# A minibinder against an Ellagibacter N-acetyltransferase

The binder covers a surface of this N-acetyltransferase formed by a glycine-rich loop, the helix that follows it, a neighboring helix and the enzyme's C-terminal tail.

Target sequence: MSSQLRAARNAPANSQASATNSTPASSQLHIRLASADDADGIRAVYAPFVSTPVTFEEEVPSCEAYRKRIESICEKYPCLVAEEGGRIVGFAYAHELRERIAFQWNAELSVYLAPAAQGRGAGSCLHAALLELLSLTGIKAVYGVVTSPNPASERLHSAFGFALMGVQPHAGFTCGAWHDVAWYVREIAPFEDAPAPPAPFPAYASAHPDQVNGVIARANESLRL

Starting binder, 63 residues: ILEELAEDMREWNGASGEEREIARALYLYHRERARNAGSEEAAEEVAREFRRRLRELREEFSQ

This is the structural model for those sequences.
């Protein structure tokens, strides 16, 4: 699963995606929390990137495999979508950086946009909202992993306060070539001497719905700027 | 302070796509820092840094 923060350029729009069935559609581009029910729409945004060197996927995951991936993410992490006219046109989520419990205060993020959502602030607003939600749950450091070179993504990471950790040369082989990967990190909370474990996002959202709703509202206000 | 940041961002609505996207990322980053600042003085410092970063961005894209 790719962890790259990017607004995809030149990726085909997901022309087959339709809004979640019978949901009243907002015609305006907006951001909301996602669930596993959104997996097909999220997959449709993701699929065109698989043939580019940004995902390091060998093939588009099946609908069933992708639904399980989204379900697994949503059990612990926030997942957000950008939606317009009932169609998912972008998404952002976090996932585990490394499996051992000693690393549990870290997360890796992914942000993807269909072409229809690009250049409209959706990627930045999804990214900012995701970071706010991760901070609320007790995540302390967030990682972005970017196929290098990518000057646009590098500038956006810098603008969000990420620092370059380094470039991993020949990090992976995909699309018939070796590719470098740049690692970015941002610390988003203080590092206490006795840190509490991060809360799973569903538990946090159940306990603090006003905080979560505030993040989503601010993200949507920012889209209107 | 937060409204001042939003007003500064609105001045960029006519910028090119990449320039505007970077300005928005800067706005979102500094807005969160200002919201989480421990004092009004700290929030004002964040706002000054944001305006400095926007000036640097404008200069970069005018070359």
């Amino acid at each position: 699963m790719s962890s790259q923060l990017r607004a995809a350029r030149n990726a085909p729009a997901n022309s087959q995606a339709s809004a979640t069935n019978s949901t009243p559609a907002s015609s305006q581009l907006h951001i909301r929390l996602a669930s596993a029910d959104d997996a097909d729409g999220i997959r449709a945004v993701y699929a065109p990137f698989v043939s580019t060197p940004v995902t390091f996927e060998e093939e588009v995951p099946s609908c069933e495999a992708y639904r399980k991936r989204i379900e697994s993410i949503c059990e612990k992490y926030p997942c957000l979508v950008a939606e317009e006219g009932g169609r998912i046109v972008g998404f952002a989520y976090a996932h585990e950086l490394r499996e051992r419990i000693a690393f549990q205060w870290n997360a890796e993020l992914s942000v993807y946009l269909a072409p229809a959502a690009q250049g409209r602030g959706a990627g930045s607003c999804l990214h900012a909202a995701l970071l706010e939600l991760l901070s609320l749950t007790g995540i302390k450091a967030v990682y972005g992993v970017v196929t290098s070179p990518n000057p646009a993504s590098e500038r956006l990471h810098s603008a969000f306060g990420f620092a370059l950790m380094g470039v991993q040369p020949h990090a992976g082989f995909t699309c018939g070539a070796w590719h470098d990967v740049a690692w970015y990190v941002r610390e988003i909370a203080p590092f206490e001497d006795a840190p509490a474990p991060p809360a799973p996002f569903p538990a946090y959202a159940s306990a603090h719905p006003d905080q979560v709703n505030g993040v989503i509202a601010r993200a949507n206000e920012s889209l209107r700027l | 302070i937060l409204e001042e940041l939003a007003e500064d961002m609105r001045e960029w609505n006519g910028a090119s796509g990449e320039e505007r996207e970077i300005a928005r990322a800067l706005y979102l980053y500094h807005r969160e820092r200002a919201r989480n600042a421990g004092s009004e003085e700290a929030a004002e410092e964040v706002a000054r840094e944001f305006r400095r970063r926007l000036r640097e961005l404008r200069e970069e894209f005018s070359q």

The binder's second helix makes most of the contacts, running from the target's Gly119 and Gly121 across Ser124, Cys125 and Phe160 toward Glu132 and Arg218. Its first helix reaches the target's last residue, Leu225. Below, residues numbered above 100 belong to the target and the rest to the binder.

None of these binders has been made or assayed, so all structures and outcomes are predictions. Each step mutates the working design, the best so far, and is compared with it.

## Step 1: L26I

L26I scores about the same as the starting binder, which remains the working design. Leucine and isoleucine, both nonpolar and equal in size, each rest against the target's Ala159 from the second helix.

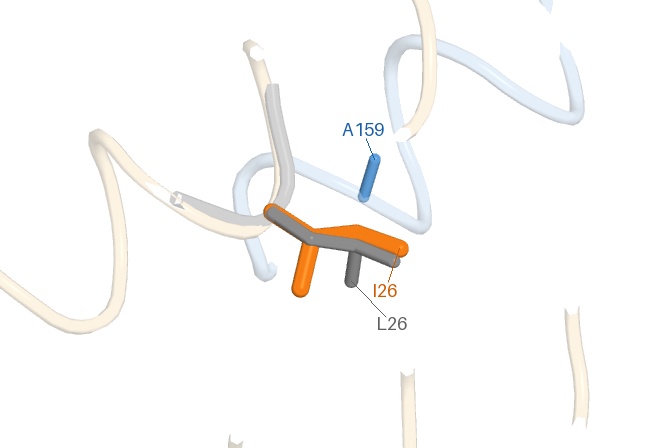
L26I beside Ala159, with the old side chain gray, the new one orange and target residues blue. Throughout, dashed lines are the polar contacts of just the one model drawn; only those that persist from model to model count as bonds in the text.

## Step 2: E21Y

E21Y is inferior by the score and is dropped. Glu21 lies against the target's Gly119 and hydrogen-bonds to the backbone of Gly121. Tyrosine instead contacts Ser124 and Leu156, and Ile22 also reaches Leu156. The added packing apparently cannot replace the polar grip on the loop.

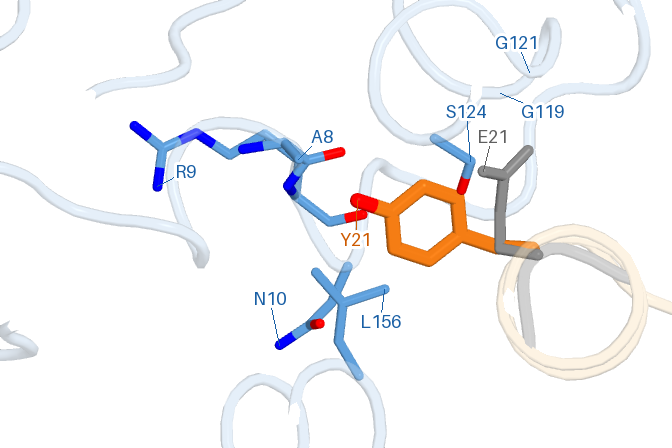
E21Y with the target's Gly119, Gly121, Ser124 and Leu156.

## Step 3: E21W

The calculation disfavors E21W, so Glu21 stays. Tryptophan gives up the contacts with Gly119 and Gly121 and settles against Ala152 and Leu156. Glycine-rich loops often present backbone NH groups, which probably suit a carboxylate better than a bulky ring.

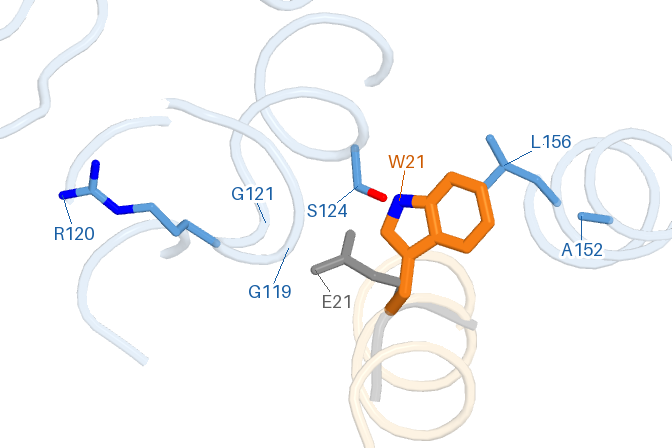
E21W with the target's Gly119, Gly121, Ala152 and Leu156.

## Step 4: Y29W

Y29W leaves the score essentially unchanged and is not kept. Tryptophan retains tyrosine's contacts with Phe160, Gly161 and Arg186 and adds Ala159. A few contacts also appear elsewhere, but this patch seems equally well served by either ring.

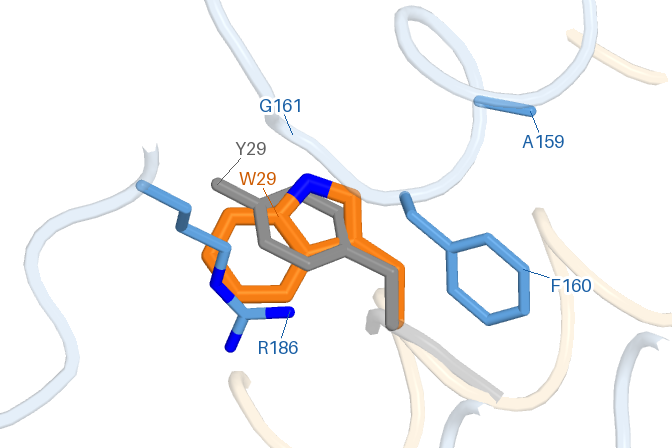
Y29W with the target's Ala159, Phe160, Gly161 and Arg186.

## Step 5: E18N and R24H

Together, E18N and R24H are level with the working design and are set aside. Asn18 loses the salt bridge that Glu18 makes with Arg155. His24, like arginine, sits against Gly121 and Ser124 and hydrogen-bonds to the Ser222 backbone. It loses the bond to the Leu225 backbone, where Asn13 now forms one. These losses may be minor or offset by the gains.

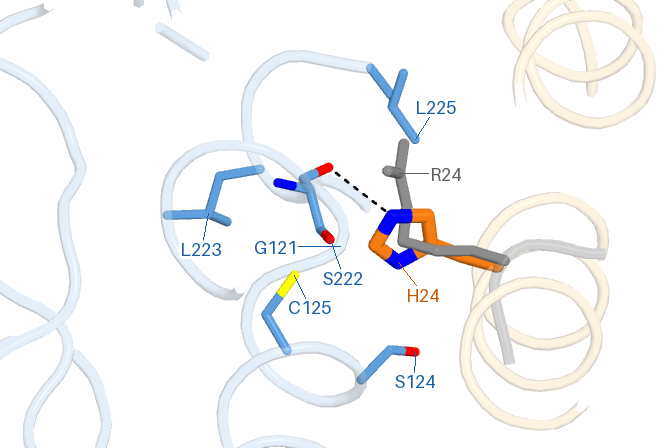
R24H with the target's Gly121, Ser124, Ser222 and Leu225.

## Step 6: W12Y and R24E

The combination of W12Y and R24E is superior by the score and becomes the working design. Position 12, in the first helix, has no lasting target contact with either ring. Glu24 trades arginine's backbone hydrogen bonds to Ser222 and Leu225 for a bond to the Ser222 side chain, and extends its packing from Gly121 and Ser124 to Cys125 and Ser222.

Nearby, Gly17 and Arg20 engage Gly119, while Arg35 loses its salt bridge to Glu132. A closer fit at position 24 is plausible, but the two mutations cannot be credited separately.

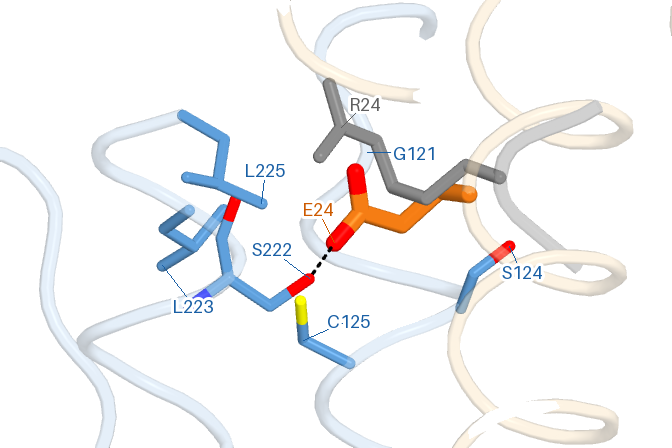
R24E with the target's Gly121, Ser124, Cys125, Ser222 and Leu225.

## Step 7: A6G and R31K

A6G with R31K is disfavored by the calculation, and neither is carried forward. Ala6 only grazes Leu225, and glycine loses that contact. Arg31, despite the shared charge, lies against Arg218 and hydrogen-bonds to its backbone. Lys31 bonds to Ser222 instead, and Glu24 loses its own bond there. The cost could come from this rearrangement, from glycine loosening the first helix, or both.

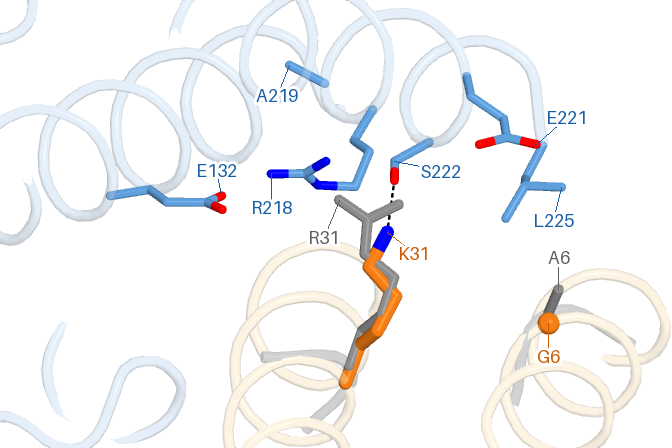
R31K and A6G with the target's Arg218, Ser222 and Leu225.

## Step 8: N36R

N36R makes no appreciable difference to the score, and Asn36 stays. Neither side chain makes a persistent target contact from this part of the second helix.

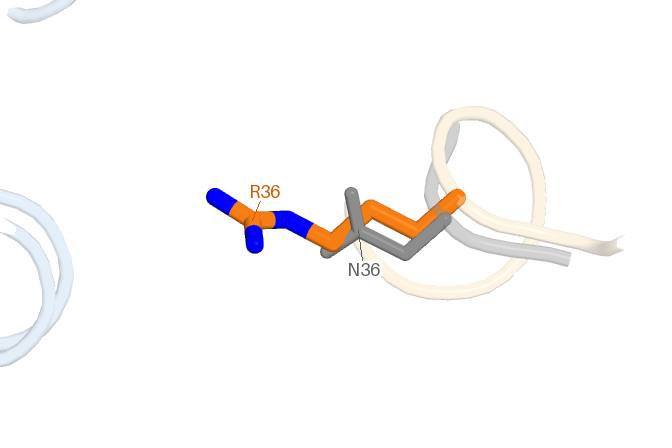
N36R, with no target residue near enough to draw.

## Step 9: L26I

In the current background, L26I ties with the working design and is not adopted. Isoleucine preserves the contact with Ala159, while Arg10 slips away from Leu225 at no evident cost.

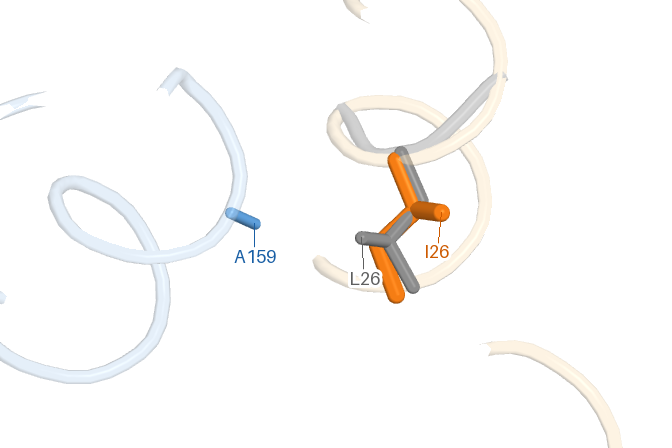
L26I with the target's Ala159.

## Step 10: E21L and E24Q

By the score, E21L with E24Q is inferior, so both glutamates stay. In the working design, Glu21 hydrogen-bonds to the backbone of Gly119, Gly121 and Ser124, and to the Ser124 side chain. Leucine cannot make such side-chain bonds and lies against Leu156. Gln24 merely brushes Gly121 and Ser124, leaving Cys125 and Ser222.

Gly17 and Arg20 also let go of Gly119, though Arg31 gains a salt bridge to Glu132. The earlier results at position 21 make leucine a suspect, but glutamine may contribute.

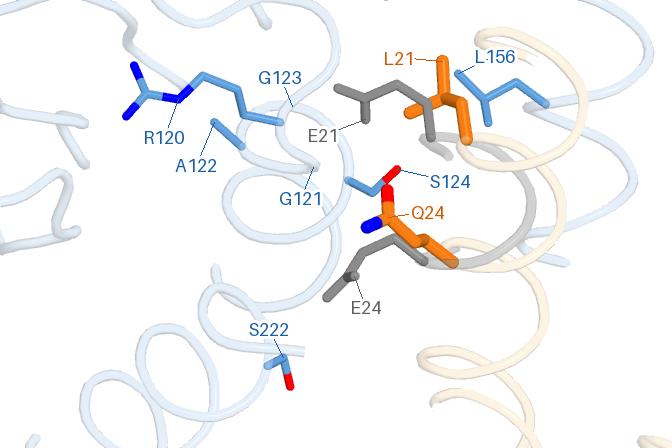
E21L and E24Q with the target's Gly121, Ser124, Leu156 and Ser222.

## Step 11: M9F and L26I

The calculation has no clear preference for or against M9F with L26I, and the working design stands. Phe9 takes over methionine's contact with Leu225, and Ile26 keeps the one with Ala159. Arg10 comes off Leu225 and Glu24 stops packing against Ser222. The larger ring finds no additional partner.

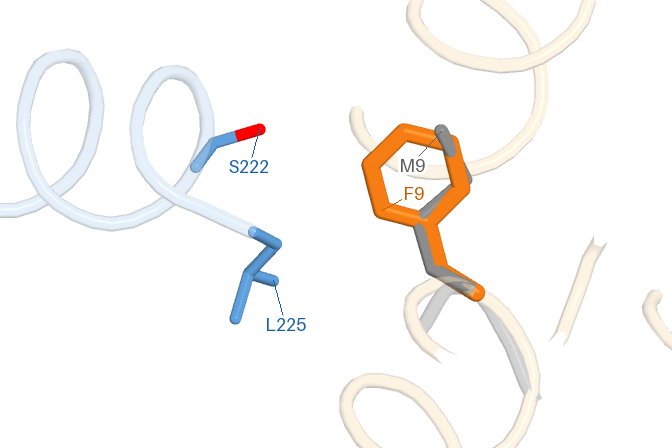
M9F with the target's Ser222 and Leu225.

## Step 12: E18Y

E18Y scores on a par with the working design and is not retained. Glu18 touches Ala152 and forms a salt bridge with Arg155. Tyrosine packs against both, reaches Leu156 and hydrogen-bonds to the Ala152 backbone, which may compensate for the lost charge pair.

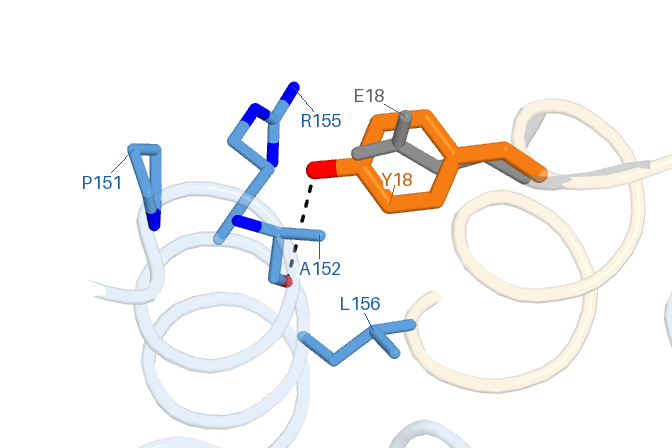
E18Y with the target's Ala152, Arg155 and Leu156.

## Step 13: G14P

G14P is favored by the calculation and joins the working design. Position 14 lies in the loop between the first two helices, and neither residue holds a contact with the target. Elsewhere, Phe61 meets Arg155, Glu32 approaches the like-charged Glu132, Arg10 leaves Leu225, and Gly17 loses its backbone bond to Gly119. These shifts do not clearly explain the gain. Proline may help by stiffening the loop.

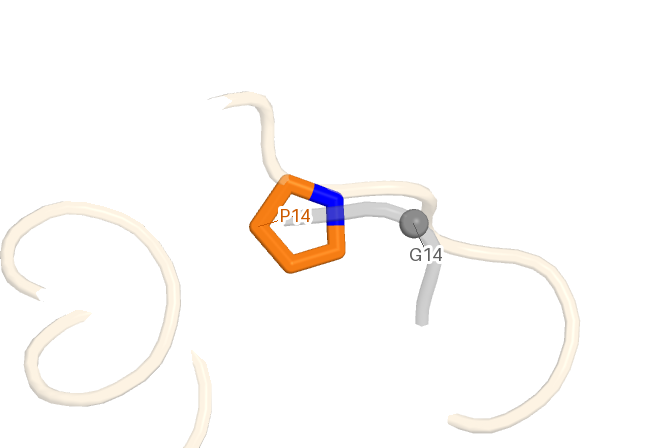
G14P, with the old binder laid onto the new pose and no target residue near enough to draw.

## Step 14: G17D and L26I

G17D with L26I is far inferior by the score and is discarded. Gly17, at the start of the second helix, only skims Gly119. Aspartate packs against it, while Glu21 loses its contact and hydrogen bond there and Glu18 leaves Ala152. Ile26 still touches Ala159.

Since L26I was neutral in earlier backgrounds, Asp17 is the likelier cause. It may crowd the loop or repel the nearby glutamates.

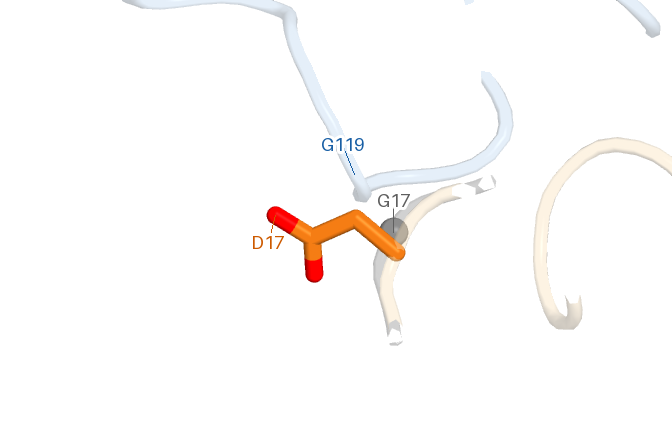
G17D with the target's Gly119.

## Step 15: E21K

The calculation strongly disfavors E21K, and Glu21 is kept. The hydrogen bonds to Gly119, Gly121 and Ser124 disappear, leaving lysine in glancing contact with Ser124 and Leu156. Met9, Glu18 and Arg20 also lose contacts, although Ala25, Leu28 and Arg31 gain some. A positive amine is probably a poor match for backbone NH groups at the start of a target helix, a site that generally prefers negative charge.

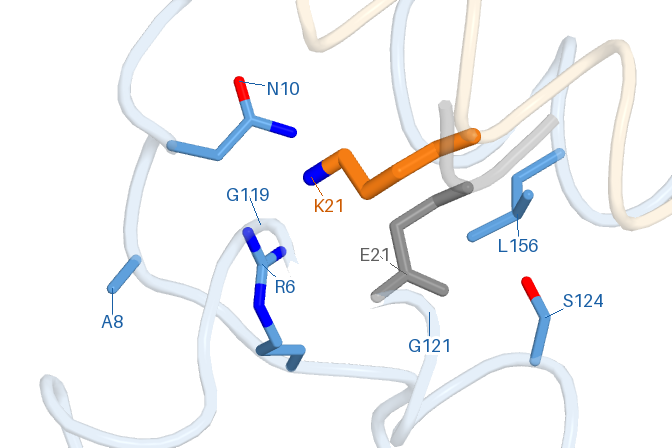
E21K with the target's Gly119, Gly121, Ser124 and Leu156.

## Step 16: E24M

E24M is superior by the score and becomes the working design. Methionine packs against the same Gly121, Ser124, Cys125 and Ser222 as glutamate, without the hydrogen bond to Ser222, which Arg31 now supplies. Glu21 shifts a backbone bond from Gly119 to Ala122, and Arg10 returns to Leu225. A flexible nonpolar chain plausibly fills this spot without the cost of partly burying a charge.

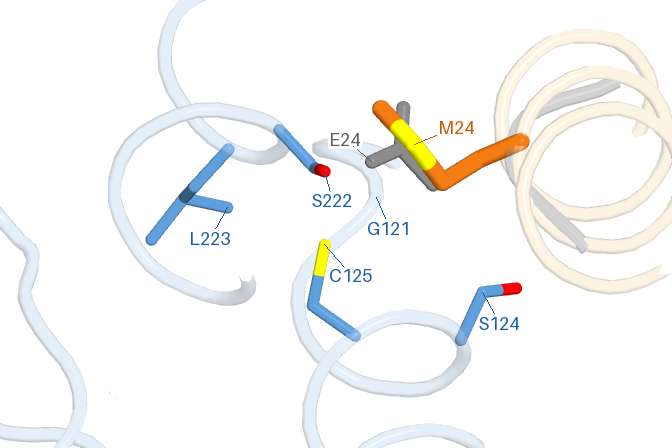
E24M with the target's Gly121, Ser124, Cys125 and Ser222.

## The resulting design

The best design overall carries W12Y, G14P and R24M, the last reached by way of glutamate. It is far superior to the starting binder by the score, and its interface is predicted with confidence.

Final sequence: ILEELAEDMREYNPASGEEREIAMALYLYHRERARNAGSEEAAEEVAREFRRRLRELREEFSQ

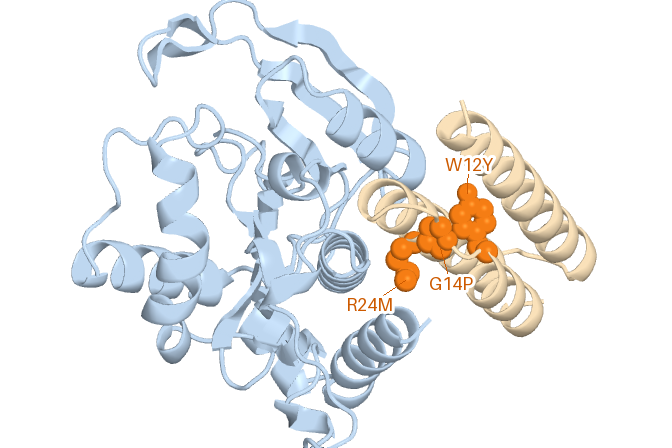
The whole complex, with the target pale blue, the binder pale orange and side chains that differ from the start as orange spheres.

## What this target wants

The predictions most clearly favor glutamate at binder position 21, hydrogen-bonded to the target backbone from Gly121 to Ser124. Aromatic replacements are disfavored, as is leucine alongside E24Q, and lysine is strongly so. At position 24, packing against Gly121, Ser124, Cys125 and Ser222 seems to matter more than hydrogen bonding, with methionine preferred to glutamate.

Ala25, Leu26, Leu28 and Tyr29 cover the largely nonpolar patch around Cys125, Ala128, Ala159 and Phe160. Position 26 accepts isoleucine and position 29 tryptophan, while 25 and 28 remain unexplored. Met9, Arg10 and Tyr27 meet Leu225. At the edges, salt bridges join Glu18 and Glu60 to Arg155, Glu32 to Arg186, and Arg35 to Glu132, although Glu18 is replaceable.

The calculations also favor proline at loop position 14, away from the target. With less certainty, because the mutations came in pairs, they argue against aspartate at 17 and against combining glycine at 6 with lysine at 31.